Reshaping a nanobody against a Methanothrix AsnC/Lrp protein

The target is an AsnC/Lrp transcription regulator ligand binding domain-containing protein from unclassified Methanothrix, possibly just one domain of it: MLLPVGEKYMVIGLTMIKVRPGYERSAYSDLQKRPEVRDVYRLFGEYNFFLVMQAEGKGKFNQILKEIKDEELVIKTGPVMLTKDNDFANVAAAKTEHAVAIG

The starting binder is a nanobody, numbered sequentially along its chain: QVQLQESGGGLVQAGGSLRLSCAASGRTFSVLLMGWFRQAPGKEREFVAAVGMIKGKTYYADSVKGRFTISRDNAKNTVFLQMNSLKPEDTAVYYCAGRTGFFPSFRASSFDYWGKGTQVTVSS

Modelled complex:
Amino acid sequence: MLLPVGEKYMVIGLTMIKVRPGYERSAYSDLQKRPEVRDVYRLFGEYNFFLVMQAEGKGKFNQILKEIKDEELVIKTGPVMLTKDNDFANVAAAKTEHAVAIG
Amino acid sequence: QVQLQESGGGLVQAGGSLRLSCAASGRTFSVLLMGWFRQAPGKEREFVAAVGMIKGKTYYADSVKGRFTISRDNAKNTVFLQMNSLKPEDTAVYYCAGRTGFFPSFRASSFDYWGKGTQVTVSS
């Protein structure tokens, strides 16, 4: 089976971040402004936010993740979970769920 | 509520060096990134260099990498731009700028505070 030529595929990735204490509100606002960040959900426990990110290809996704890790307010990032392109609808549906505490 | 003051500009011959300083005062704890833009006559402001105020990571435009060095005085809210091997193309007004958000864009519109600028002129 041949894939369509020239069709673009989005990589959807899930990760968590911890930011410096006292900056959670500003980080929430700033993360939502990034075009590569589809959704930001609040967590409590070891991490502050669950991020749904998107990018055109795995290479671009890894670049964006590095930029987030390098941000001044980001203390650490958690494990990254990538989804297949054909699972995009499932990731989009997950953004309507309540934030999940990960402790 | 942050004031930025540049100093150190001037006239220098090509191949020479200058060191710019930018002192920040006011509510400086909110400034996450400080850096420099420059604007030549008839051109848009362009990013030159920046340094993170917490982690100290440095960033450079490709046109100045290897020639300019940005640094920070840890005891003061002051950043420096050491400009070596200056070229006539480096002639511009240099502006100190500060960013409060962590949106990773080096466009001028992402910076919240600006100094008045200092002229750097590099003669042939």

The site spans the target's helical A27, D30 and L31, the nearby loop residues R20, Y23 and R34, and an acidic helix-and-loop stretch from E67 to V74. All structures here are computer models, and all outcomes are predictions, not measurements. Each design is built on and compared with the current lead, initially the starting nanobody.

Binder F102, in CDR3, rests against target A27, D30, L31, E71 and L73, with a backbone hydrogen bond to D30. Does F102Y reduce predicted affinity?

Result: Yes, sharply. The complex can no longer be modelled reliably. The added hydroxyl may fit poorly in this partly hydrophobic pocket.

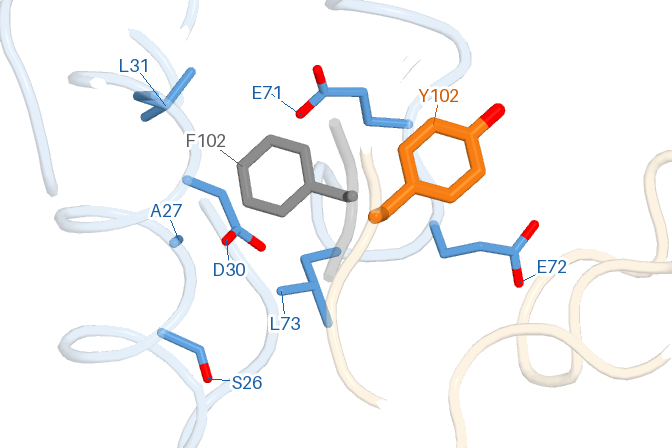
F102Y near target A27, D30, L31 and L73, with the old side chain gray, the new one orange and target residues blue. Only one of the repeated predictions is pictured each time, with dashes for its possible hydrogen bonds; the description keeps to bonds found in a majority of the models.

Binder K57, in CDR2, forms a salt bridge with target D70 but lies near the like-charged K66. Is K57Y predicted to bind more tightly or more loosely?

Result: Neither, and the lead stays. Tyrosine still leans on D70. Losing the attraction may be offset by losing the repulsion.

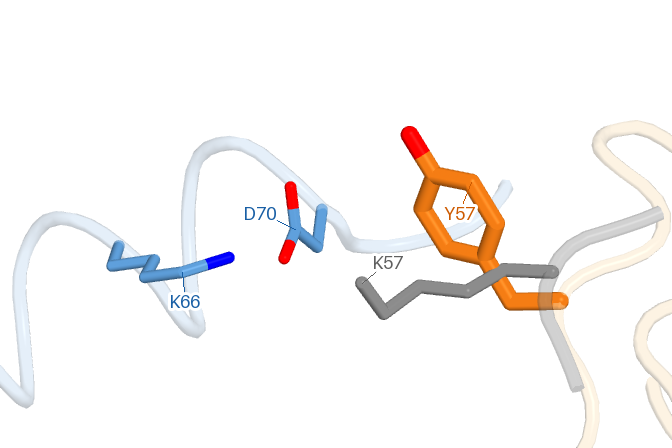
K57Y with target K66 and D70.

Binder I54, in CDR2, touches target R20 and E72, K57 pairs with D70, and F102 fills its pocket. Is predicted binding enhanced by I54K+K57N+F102N?

Result: No, it is diminished, and the binder's placement becomes uncertain. A polar residue in the pocket and a lysine near target R20 are both plausible causes, but they cannot be separated.

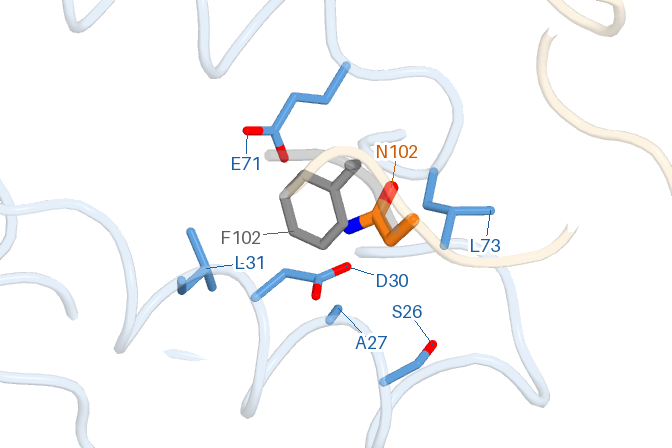
F102N with target A27, D30, L31 and L73.

Binder L32, in CDR1, lies against target L73. Does L32A lower the modelled affinity?

Result: Yes, and no dependable binding arrangement emerges. Alanine is probably too small to maintain this hydrophobic contact.

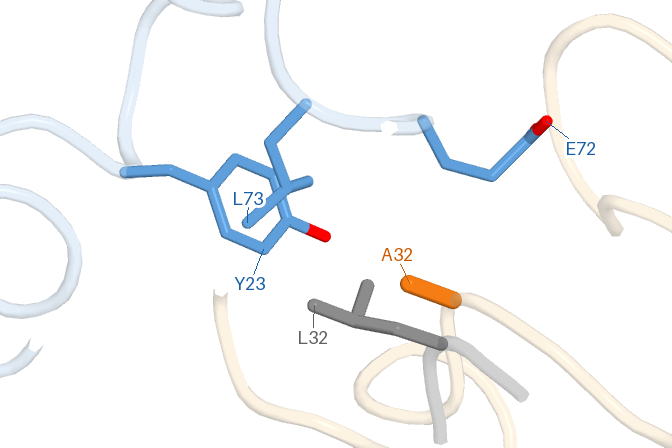
L32A with target Y23, E72 and L73.

Binder K57 still pairs with target D70. Is K57V expected to be a tighter or a looser binder?

Result: Neither, so it is not kept. Valine only grazes target D70 and E72, suggesting again that the salt bridge brings little net benefit.

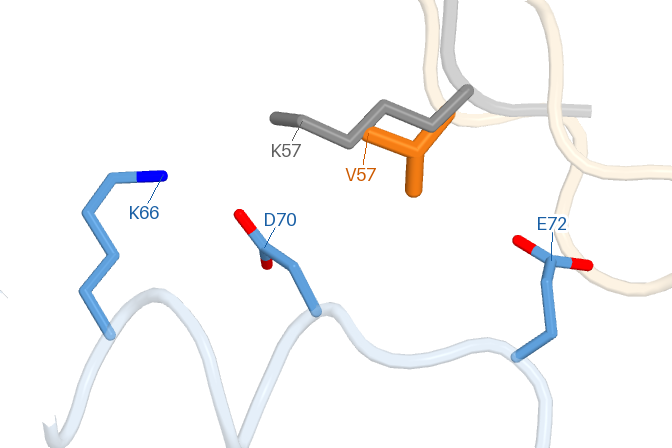
K57V with target K66, D70 and E72.

Binder L32 still covers target L73. Does L32P enhance predicted binding?

Result: No, it is essentially unaltered, and leucine stays. Proline also sits against L73, so its ring seems to supply nonpolar surface that alanine lacks.

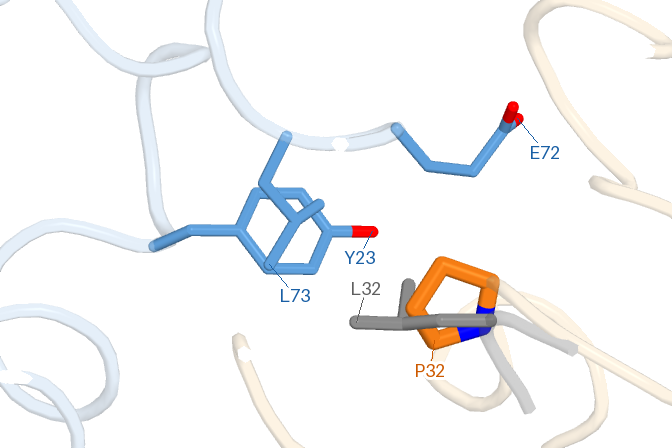
L32P with target Y23, E72 and L73.

In the binder's CDR3, R99 brushes target E71, P104 rests on R34 and E71, and S109 has no lasting target contact. Does R99L+P104R+S109E reduce predicted affinity?

Result: No, it rises greatly, and this design becomes the current lead. R104 forms a salt bridge with target E71 and hydrogen bonds to the E67 backbone, while its own backbone bonds to E71. Binder F29 gains a backbone hydrogen bond to target Y23, and K57 stops packing against D70. L99 and E109 make no persistent target contact. A positive charge beside the acidic stretch is a likely benefit, though this design alone cannot divide the credit.

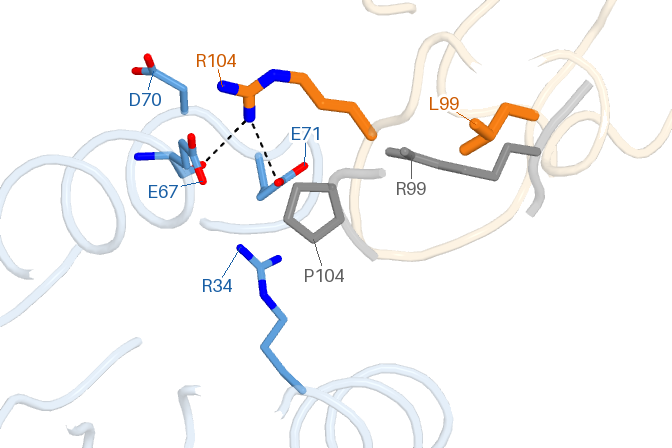
P104R and R99L with target R34, E67, D70 and E71.

Binder F103, in CDR3, now touches target L31, R34 and E71. Is F103L predicted to be tighter or looser than the current lead?

Result: Looser. Leucine makes a backbone hydrogen bond to target E71 but loses the ring's packing. Binder R104 loses its salt bridge and backbone bond to E71, and F29 its bond to Y23, although K57 settles back against D70. The ring may help position its neighbors.

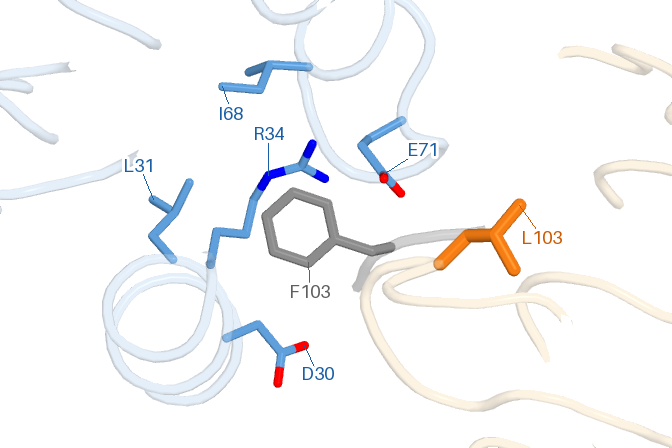
F103L with target L31, R34 and E71.

Binder F111, in CDR3, has no consistent contact with the target. Is modelled binding enhanced by F111Y?

Result: Yes, and the replacement is carried into the current lead. Tyrosine also makes no stable target contact, so the contacts do not explain the gain.

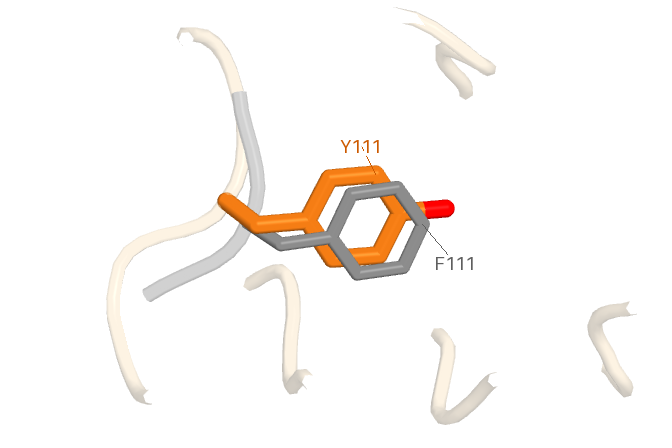
F111Y, with no target residue close enough to be drawn.

Binder G52, in CDR2, skims target E72, F102 occupies its pocket and now also reaches V74, and F103 lies on L31, R34 and E71. Does G52Q+F102I+F103L reduce predicted affinity?

Result: Yes, heavily, leaving no trustworthy model of the complex. F103L was already unfavorable alone, and removing a second ring while enlarging the glycine may compound the loss.

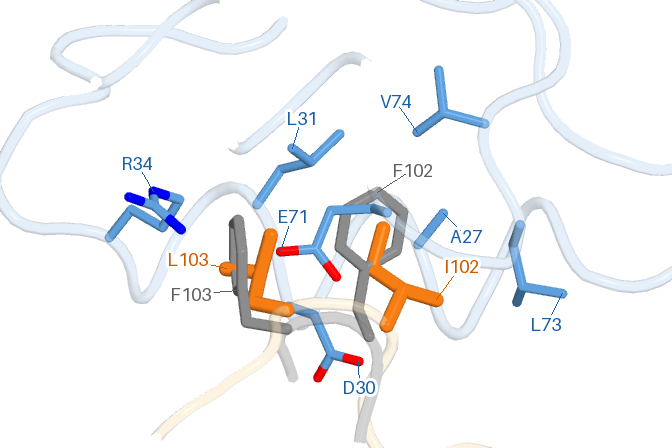
F102I and F103L with target A27, L31, R34 and L73.

Binder F102 contacts target A27, D30, L31, E71, L73 and V74. Is F102T expected to bind more tightly or more loosely?

Result: Far more loosely. Threonine hydrogen bonds to target D30 but gives up the pocket packing. Binder K55, K57 and F103 gain contacts with acidic target residues, while F103 leaves R34 and F29 loses its bond to Y23. Polar contact apparently cannot replace a filled pocket.

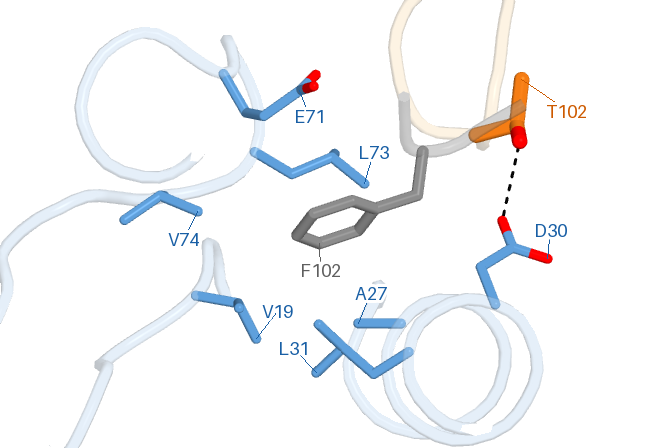
F102T with target A27, D30, L31, L73 and V74.

Binder R104 bonds to target E71 and the E67 backbone. Is predicted binding enhanced by the reversion R104P?

Result: No, it is greatly diminished. Proline merely rests on target E71, as binder K55 now does too, and the salt bridge and hydrogen bonds at 104 vanish. With L99 and E109 unchanged, this points to arginine as a major source of the earlier gain.

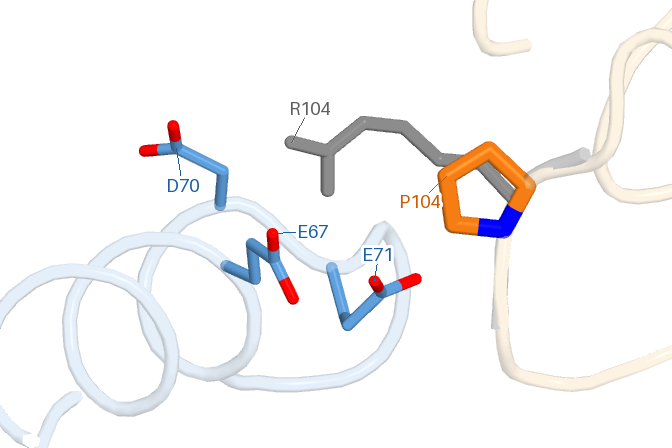
R104P with target E67, D70 and E71.

Binder F103 lies against target L31, R34 and E71. Does F103Y reduce computed affinity?

Result: No, it increases, and this design becomes the current lead. Tyrosine keeps the ring's contacts and adds a hydrogen bond to the target's L31 backbone, the likely reason for the gain. Here, unlike at 102, a hydroxyl appears welcome.

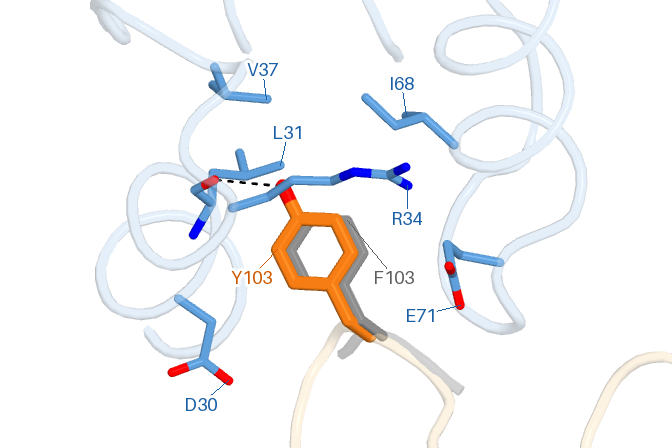
F103Y with target L31, R34, V37 and E71.

Binder G52 only just reaches target E72. Is G52S predicted to be a tighter or a looser binder?

Result: Much looser, with no well-defined placement on the target. Even a small side chain may crowd CDR2 or disturb a backbone shape that needs glycine.

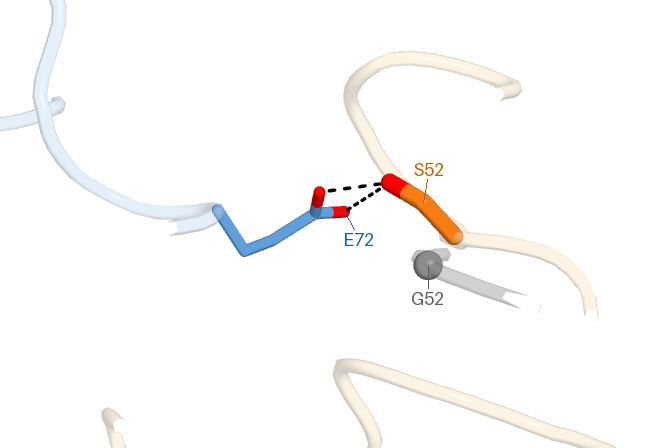
G52S with target E72.

Binder R104 pairs with target E71 and reaches the E67 backbone. Does R104N enhance modelled binding?

Result: No, it falls steeply. Asparagine hydrogen bonds to target E71 through side chain and backbone, but the salt bridge and the link to E67 are gone. Charge and reach both seem to matter.

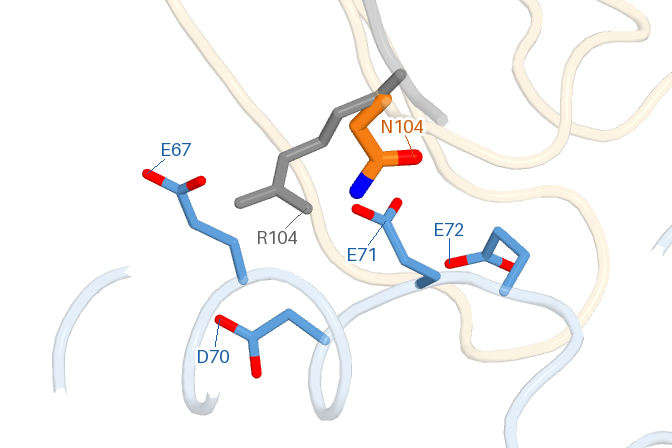
R104N with target E67, D70, E71 and E72.

Binder R104 again starts out bonded to target E67 and E71. Does R104Y reduce predicted affinity?

Result: Yes, severely, and the model cannot settle the binder's position. A bulky neutral ring is probably a poor match for this acidic patch.

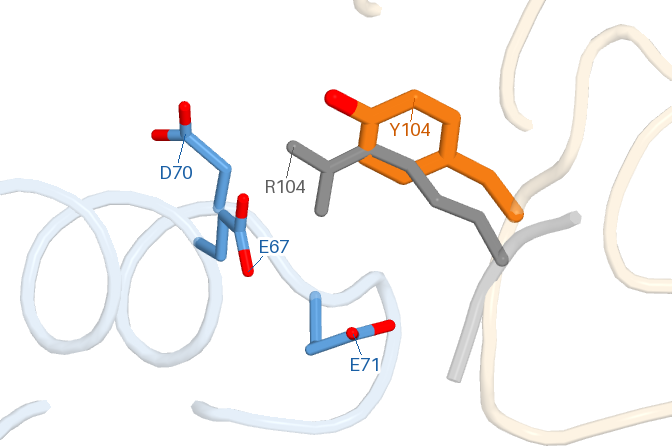
R104Y with target E67, D70 and E71.

Binder L32 now touches target E72 and L73, F102 fills its pocket, and R104 holds E67 and E71. Is L32M+F102R+R104K expected to be tighter or looser?

Result: Far looser, without a credible bound arrangement. Putting a charge in the pocket is a likely cause, but no replacement is isolated, so lysine at 104 cannot be judged.

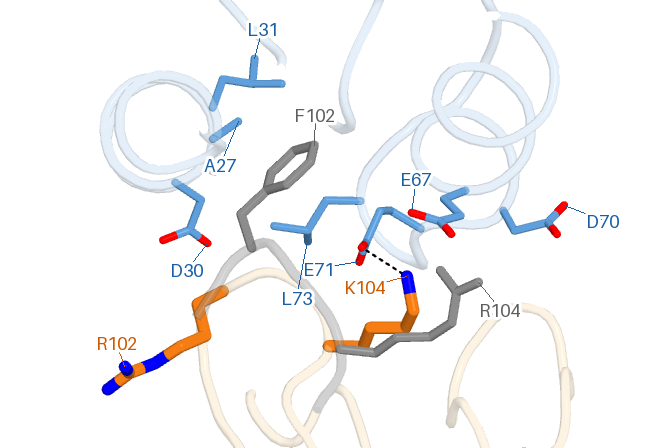
F102R and R104K with target D30, L31, E67, E71 and L73.

Binder G52 sits at the edge of target E72. Is predicted binding enhanced by G52V?

Result: No, it is strongly diminished, and the modelled complex is unreliable. Nonpolar valine fares like polar serine, which suggests a constraint of space or backbone shape.

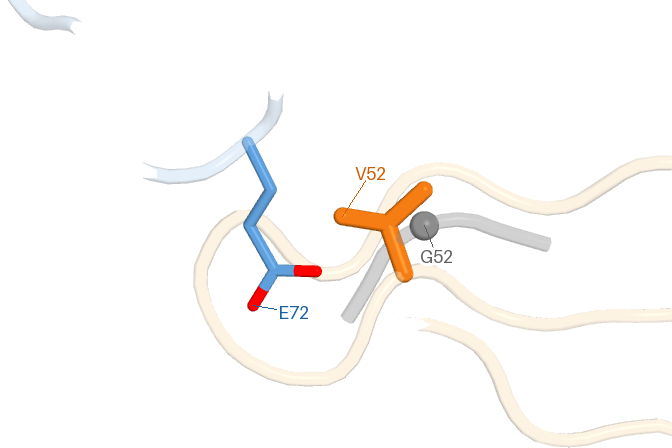
G52V with target E72.

The best design overall carries R99L+F103Y+R104's introduction as P104R+S109E+F111Y, has a confidently modelled interface, and is predicted to bind far better than the start: QVQLQESGGGLVQAGGSLRLSCAASGRTFSVLLMGWFRQAPGKEREFVAAVGMIKGKTYYADSVKGRFTISRDNAKNTVFLQMNSLKPEDTAVYYCAGLTGFYRSFRAESYDYWGKGTQVTVSS

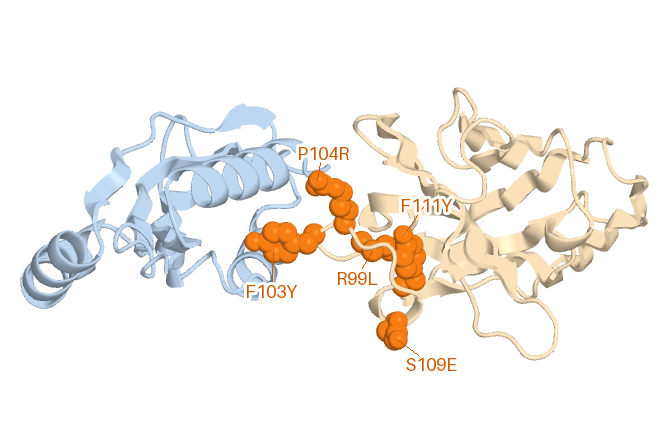
The whole final complex, with the target pale blue, the binder pale orange and side chains that differ from the start as orange spheres.

Against this target, the predictions favor an interface carried by binder positions 102 to 104. They call for phenylalanine at 102 in the pocket around target A27, L31, L73 and V74, tyrosine at 103 to lie on R34 and bond to the L31 backbone, and arginine at 104 to engage E71 and E67. Binder CDR2 adds hydrogen bonds from M53, I54 and K55 to the target's K69 to V74 stretch, and appears to need glycine at 52. Position 32 suits leucine or proline against target L73, while 57 tolerates lysine, tyrosine or valine. Tyrosine is preferred at 111 for reasons the contacts do not reveal, and the separate value of L99 and E109 is unknown.

The predictions argue against side chains at 52, alanine at 32, polar replacements at 102, leucine in place of the ring at 103, and neutral residues at 104.